The surface that the binder covered ran from a helix bearing histidine, leucine and phenylalanine side chains, across largely nonpolar strands, to a loop carrying an arginine and another phenylalanine. It belonged to a Phage-Barnase-EndoU-ColicinE5/D-RelE like nuclease 2 domain-containing protein from the Parcubacteria group.

The target, possibly a single domain of that protein: MFDNNTHCPYYWIKERFVSPFGTIELTAEREKHIVLFHPEVRGQRKHVNATLAEPEVIRRSRFDPKVFILYRMISQGKYLAVVVKTNHRNFILTAYLTRNIQQS

The starting design, a 91-residue minibinder: SLERRYERAADLVVEYARELVRRAPNDPELVYRALSKVANGADPRYLVILARKLLEVSANYALMIFEKAQEEAPDSPEAREVFRRIVDALQ

The predicted pose of the binder on its target:
Amino acid sequence: MFDNNTHCPYYWIKERFVSPFGTIELTAEREKHIVLFHPEVRGQRKHVNATLAEPEVIRRSRFDPKVFILYRMISQGKYLAVVVKTNHRNFILTAYLTRNIQQS
Amino acid sequence: SLERRYERAADLVVEYARELVRRAPNDPELVYRALSKVANGADPRYLVILARKLLEVSANYALMIFEKAQEEAPDSPEAREVFRRIVDALQ
Repeated sequence: MFDNNTHCPYYWIKERFVSPFGTIELTAEREKHIVLFHPEVRGQRKHVNATLAEPEVIRRSRFDPKVFILYRMISQGKYLAVVVKTNHRNFILTAYLTRNIQQS
Repeated sequence: SLERRYERAADLVVEYARELVRRAPNDPELVYRALSKVANGADPRYLVILARKLLEVSANYALMIFEKAQEEAPDSPEAREVFRRIVDALQ
């Protein structure tokens, strides 16, 4: 898996989003795995865009101080969570639907 | 010990995942479904151990399993190290 990723156009940036952290990148590789592992996010691009641009809640990951989870409600009691790694290059790590917002 | 039992169980899951990849390289959803079933309702401590071991196979499988633990797993040096390694592999 890892060795093949170094030669695949898969790592090319497919889309960029505006956010409070600046520009957030989504690679073709990240999109493929998000859709595969979280099929409920398929077709939610407008909600991904809105969640990154105008998150209702932002939480820092408990496990990496440079990772943040941006939440926005998309329907009653259901949130889109978009997980972002921040550094000199900000990118979407994963995204999923949830009923729970991470506590502090 | 519980940790030793979890590590043995995780080793079996990793071997099964490797076998699925070998037998069905064009069906990544098969591995996804198998791992999702394993992770459903599992102890977060087990899921951290499993994610650590799955990193030897795929950072994406490890991330998927770690996400299942993310809301409930205790903050620990092991959990932080596992997540750091996953994120580094996906940059």

All structures and changes in binding described here were computed, not measured.

At the start, binder helix 2 lay against target L36 and F37. From binder helix 4, N60 and E67 supplied hydrogen bonds, while F66 joined helix 5 around target F63. Each mutant was compared with the baseline, the best design up to that point, from which it was made.

F66→L was predicted to weaken binding. Leucine still rested against target F63, as the phenylalanine had, and binder Q70 also came to touch that ring, while binder L90 lost target L93. A smaller aliphatic side chain was probably a poorer partner for the target's aromatic ring.

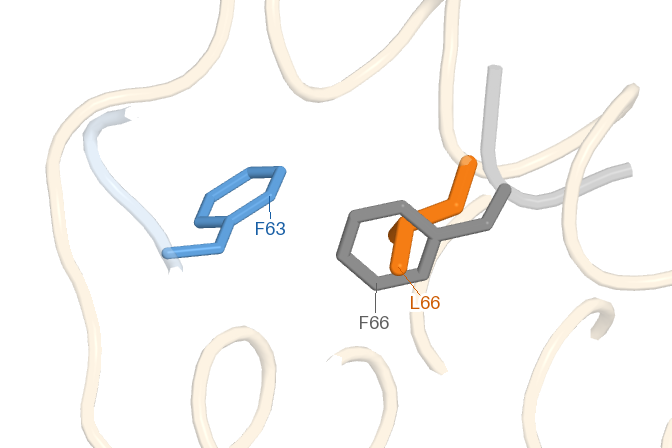
F66→L beside target F63, with the old side chain in gray, the new one in orange and the target in blue. Only one of the repeated predictions is pictured each time, with dashes for its possible hydrogen bonds; the discussion ignores those that don't recur across predictions.

The F66→Y/A89→P mutant underperformed badly in silico. It could not be placed reliably on the target, so the fate of the contact with target F63 was unknown. Binder A89 had no lasting contact, but proline may have disrupted helix 5; the added hydroxyl at position 66 may also have fitted poorly.

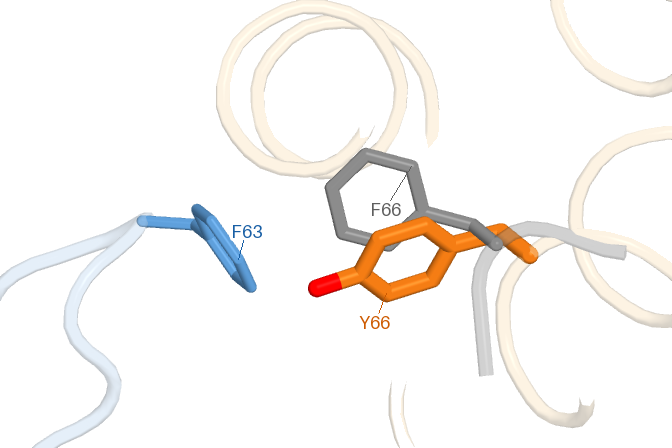
F66→Y next to target F63.

With F66→V/V87→E, predicted binding was much weaker. No dependable arrangement of the complex emerged. One edit removed the ring that had met target F63, and the other put a charge where valine had lain against target K85 and L93. Either could have spoiled the nonpolar packing.

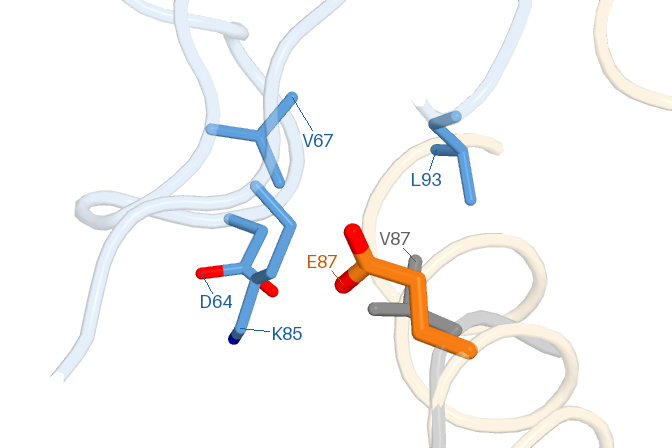
V87→E, superimposed on the baseline's pose, among target D64, V67, K85 and L93.

A59→N/Q70→A was predicted to destabilize the complex. Binder position 59 had no regular partner before or after. A70 kept the backbone hydrogen bond to target R62 and touched target F63. Farther off, binder Y32 lost target L36, and binder L63 and F83 lost target L93, which may have outweighed the local gain.

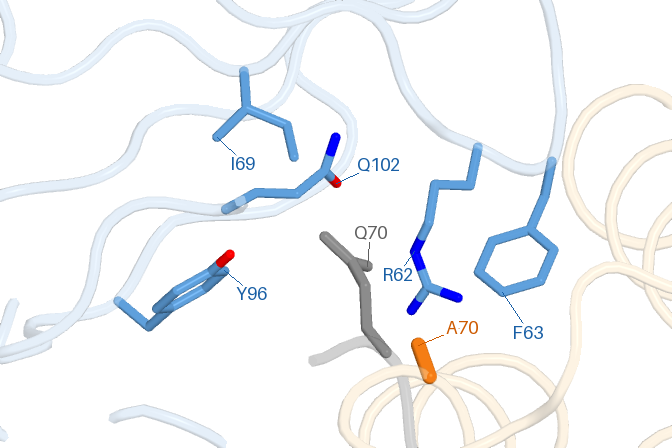
Q70→A with target R62, F63, I69, Y96 and Q102.

The E67→G mutant was predicted to bind more weakly. Glutamate had hydrogen-bonded to target H38 and T94, whereas glycine held on to nothing, and the same packing on target L36 and L93 disappeared. The missing polar bonds were a likely cause, although glycine also tends to loosen a helix.

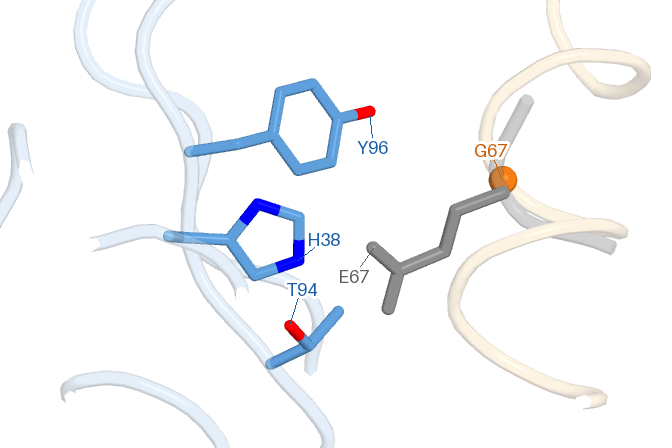
E67→G facing target H38, T94 and Y96.

In silico, E67→Q/A89→W underperformed the baseline. Glutamine lay against target T94 and Y96 without the glutamate's hydrogen bonds, and packing on target L36 and L93 again thinned. Binder W89 found no stable partner. This suggested that matching the length of glutamate was not enough, though the tryptophan's share was unknown.

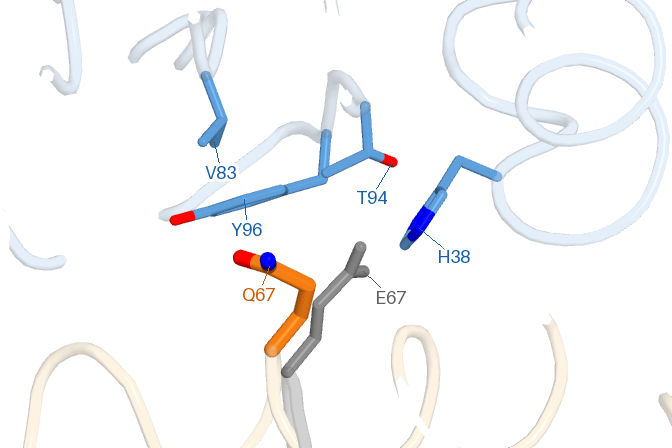
E67→Q among target H38, V83, T94 and Y96.

A59→W/Q70→E was predicted to weaken binding greatly. Binder W59 newly reached target N5. Binder E70 kept the backbone bond to target R62 and added a salt bridge to R59, a hydrogen bond to S61 and packing on F63 and I69. Contacts with target L36 and L93 were lost, but milder setbacks had shared those losses, so the contacts did not explain the size of this one.

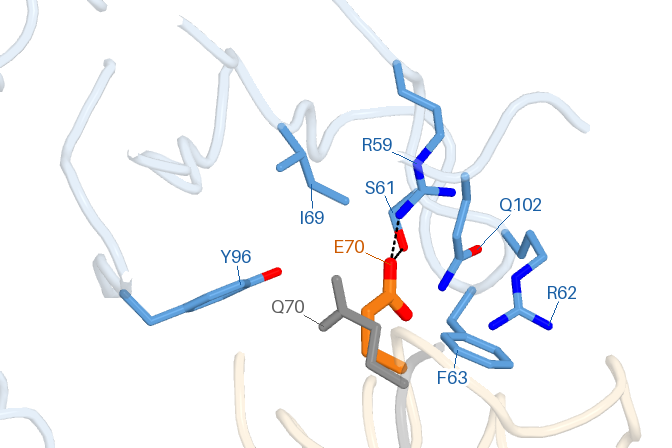
Q70→E with target R59, S61, R62, F63 and I69.

For A59→D/N60→P, the prediction was a strongly destabilized complex. Binder N60 had hydrogen-bonded to target E29, R30 and H33; proline only grazed E29 and H33, and binder D59 made no lasting contact. Binder L63, F83 and L90 all lost target L93. Proline cannot donate hydrogen bonds, and it may also have shifted the start of helix 4.

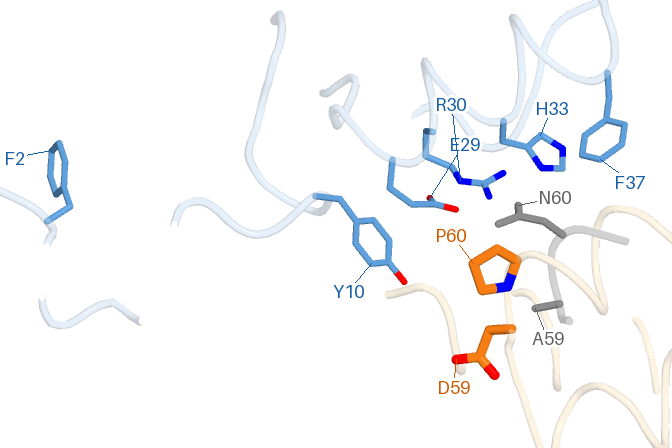
A59→D/N60→P near target E29, R30, H33 and F37.

The M64→I/A89→W mutant underperformed in silico. Isoleucine kept the methionine's contact with target F37, and binder W89 again had no settled partner. Binder E67 gained a hydrogen bond to target H33, while binder L63 lost target L93. A branched side chain may have fitted less well than flexible methionine, but neither edit was tried alone.

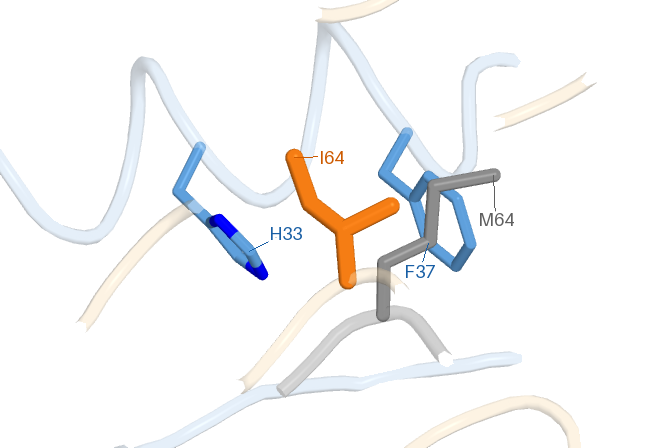
M64→I beside target H33 and F37.

L63→F was predicted to strengthen binding, and the mutant became the baseline. Where leucine had touched only target L93, the binder's new F63 spanned target H33, L93 and T94. Binder E67 gained a hydrogen bond to target H33. The larger ring seemed to fill the space between the target's helix and strand, making up for binder N60 losing its bond to target E29 and its packing on H33, and binder F83 losing target L93.

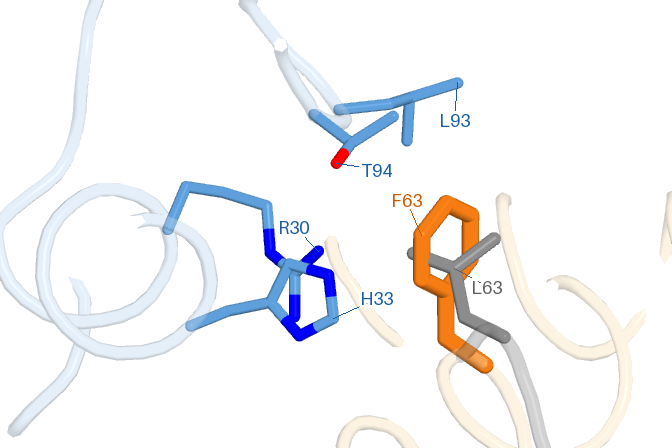
L63→F among target R30, H33, L93 and T94.

Y32→K/E67→D was predicted to bind far more weakly than this baseline. Binder K32 kept the tyrosine's packing on target L36 and F37 and bonded to the L36 backbone. Binder D67, however, only brushed target H38, where glutamate had bonded to H33, H38 and T94. The shorter acid may have struggled to reach, and new contacts from binder N60 and Y61 did not rescue the pair.

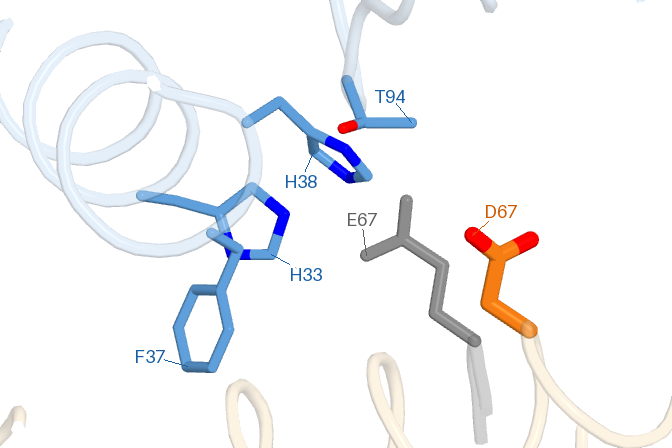
E67→D facing target H33, F37, H38 and T94.

A51→G/E67→K was predicted to destabilize the complex severely. The model gave no trustworthy binding mode. Lysine reversed the charge facing target H33, H38 and T94 and could not accept hydrogen bonds as glutamate does. Binder A51 had no regular target contact, but glycine there might have loosened helix 3.

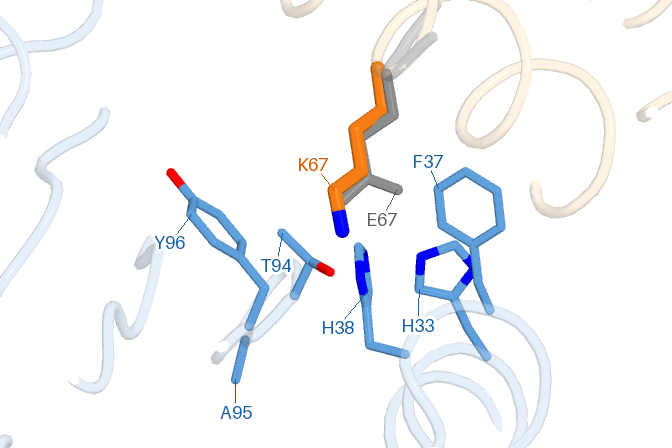
E67→K, overlaid on the baseline's pose, near target H33, F37, H38 and T94.

The F66→L/F83→I mutant underperformed by a wide margin in silico. Both binder rings had pressed against target F63, and binder F83 had also covered target D64 and V67. Without them, the binder's position was uncertain. Their joint hold on the target loop probably helped to fix its orientation.

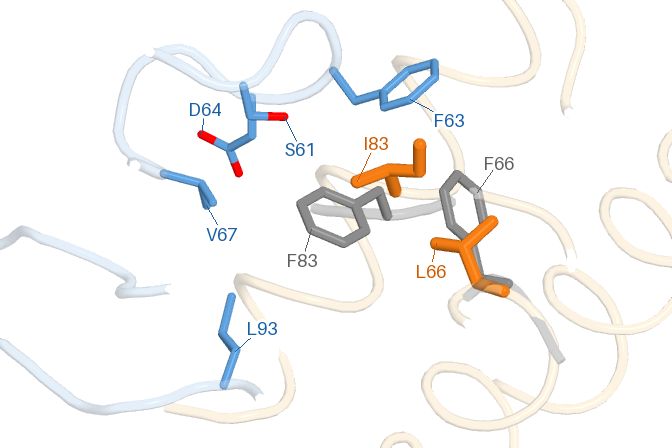
F66→L/F83→I with target S61, F63, D64, V67 and L93.

Much weaker binding was predicted for E67→D/R80→H. This time aspartate bonded to target H38 and T94, but neither it nor binder N60 kept a bond to target H33. Binder H80 preserved the arginine's packing on target F63 and added a bond to the R62 backbone. The losses at H33 may have mattered, though so large a drop was not obvious from the contacts.

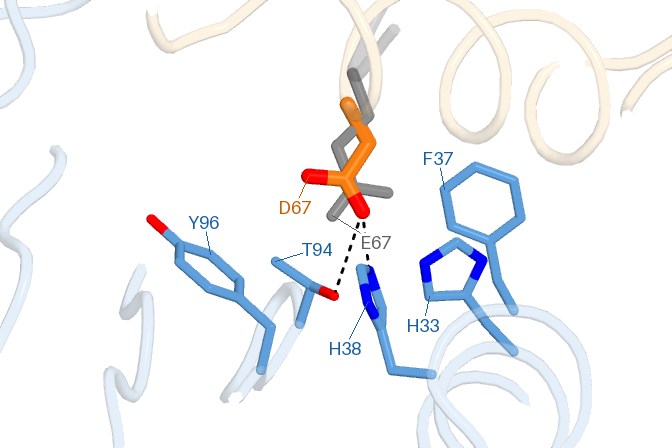
E67→D with target H33, F37, H38, T94 and Y96.

E67→K/A73→Y was predicted to weaken binding sharply. No reliable complex was obtained in which to follow the hydrogen bonds of position 67, or the backbone bond from binder A73 to target R62. Both lysine mutants had now behaved this way, which cast suspicion on the charge reversal, although each carried another edit.

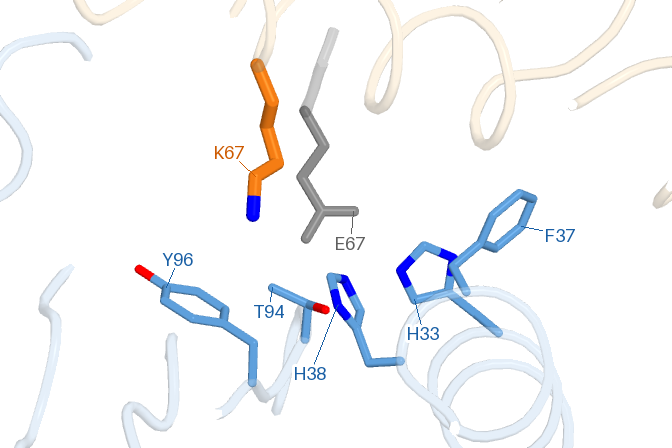
E67→K beside target H33, F37, H38, T94 and Y96.

The P28→E/E81→R mutant outperformed the baseline in silico, and both edits were carried forward. Proline had only skimmed target K32, whereas glutamate lay against it and formed a salt bridge. Binder position 81 had no steady partner in either form, but binder R84 gained a hydrogen bond to the backbone of target F63, and binder Y32 gained one to target H33. The new charge pair was a plausible cause, though it was never isolated.

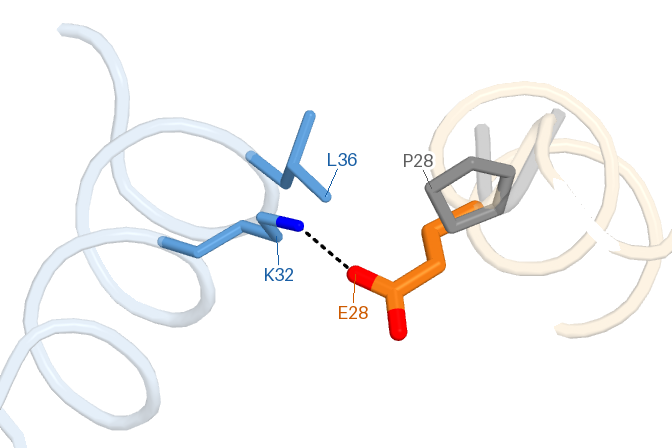
P28→E next to target K32 and L36.

E67→Q/A73→H was predicted to bind more weakly. Glutamine made only glancing contact with target H33, H38, T94 and Y96, in place of the glutamate's hydrogen bonds. Binder H73 hardly met target R62 and F63, where alanine had made a backbone bond to R62, and binder Y32 lost its bond to target H33. Either edit could have been responsible.

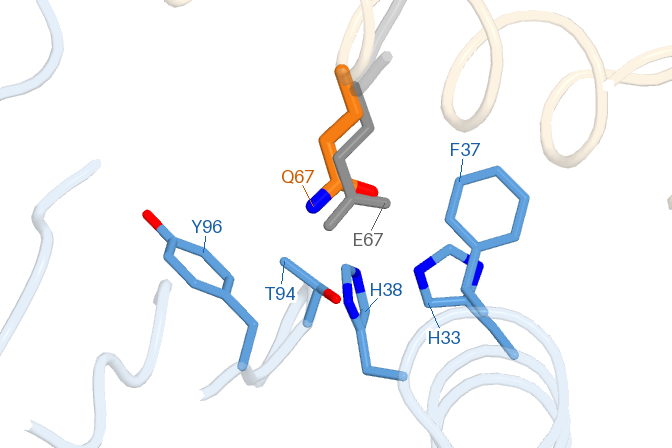
E67→Q near target H33, F37, H38, T94 and Y96.

S58→A/Q70→Y was predicted to stabilize the complex, and both edits entered the baseline. Tyrosine kept the glutamine's backbone bond to target R62 and its packing on target F63, and added hydrogen bonds to target S61 and Q102. A ring with a polar tip appeared to suit this mixed surface, though an indirect effect of binder position 58, which had no lasting contact, remained possible. The gain came despite lost contacts between binder Y32, N60 and E67 and target H33, R30 and F37, respectively.

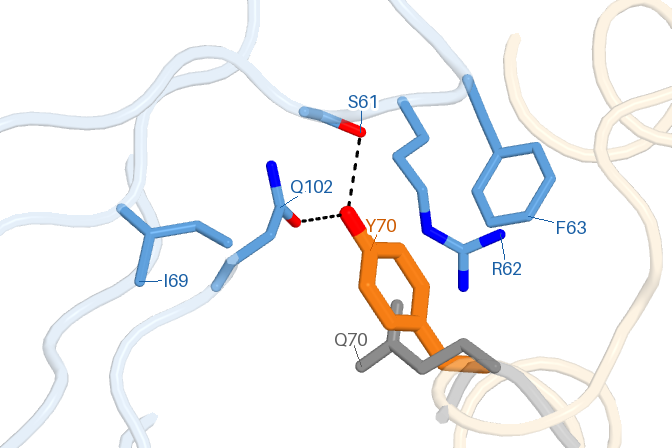
Q70→Y among target S61, R62, F63, I69 and Q102.

F83→V/Q91→N underperformed in silico. Valine still touched target F63 but no longer reached target D64 or V67. Binder N91 stayed against target F91 and added a hydrogen bond to target R89, while binder Y70 and R84 lost their bonds to target S61 and the F63 backbone. Reduced coverage of the target loop probably outweighed the new bond at the binder's end.

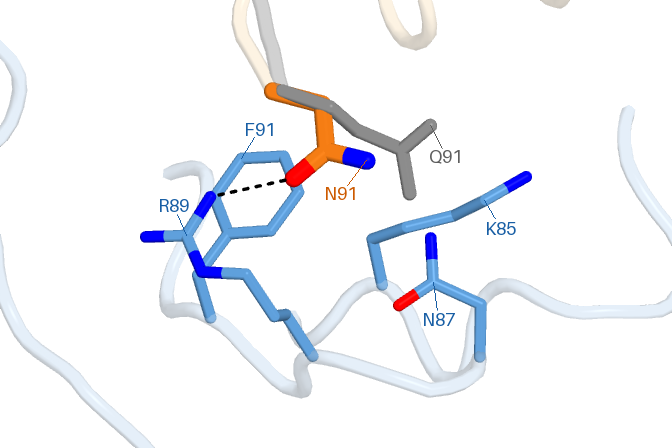
Q91→N with target K85, N87, R89 and F91.

The best design overall carried P28→E/S58→A/L63→F/Q70→Y/E81→R and was predicted to bind far more tightly than the starting design, with a confidently modelled interface.

Its sequence: SLERRYERAADLVVEYARELVRRAPNDEELVYRALSKVANGADPRYLVILARKLLEVAANYAFMIFEKAYEEAPDSPEARRVFRRIVDALQ

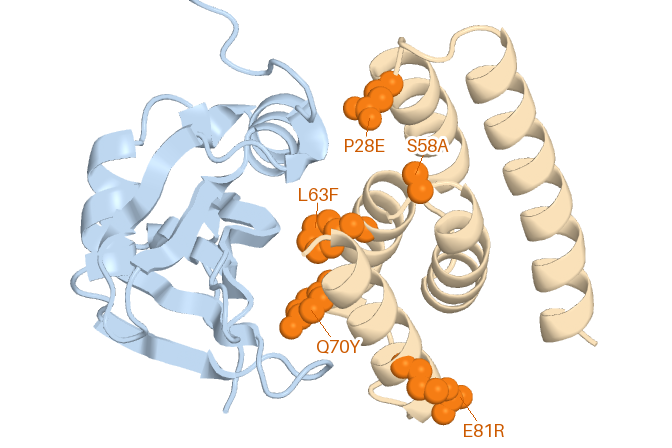
The whole final complex, with the target in pale blue, the binder in pale orange and the side chains that differ from the start as orange spheres.

The predictions favored a binder that met this target with aromatic rings around a well-placed acid. Phenylalanine at binder position 63, bridging target H33, L93 and T94, was the only gain traced to a single edit. Glutamate at binder position 67 bonded to target H33, H38 and T94, and every mutant that removed, shortened, neutralized or reversed that side chain underperformed, though most carried another edit. Around target F63, the preferred binder residues were phenylalanines at 66 and 83 and a tyrosine at 70 that could also reach polar neighbors.

Along the target helix, the favored design kept binder Y32 and M64 against target F37 and set an acid at position 28 opposite target K32. On the strands, it kept a nonpolar binder V87 against target L93 and paired binder D88 with target K85. The predictions argued against shrinking the interface rings and, less directly, against proline or glycine in binder helices 3 to 5 or an acid at position 70 or 87. Extra local contacts alone were no assurance of tighter predicted binding.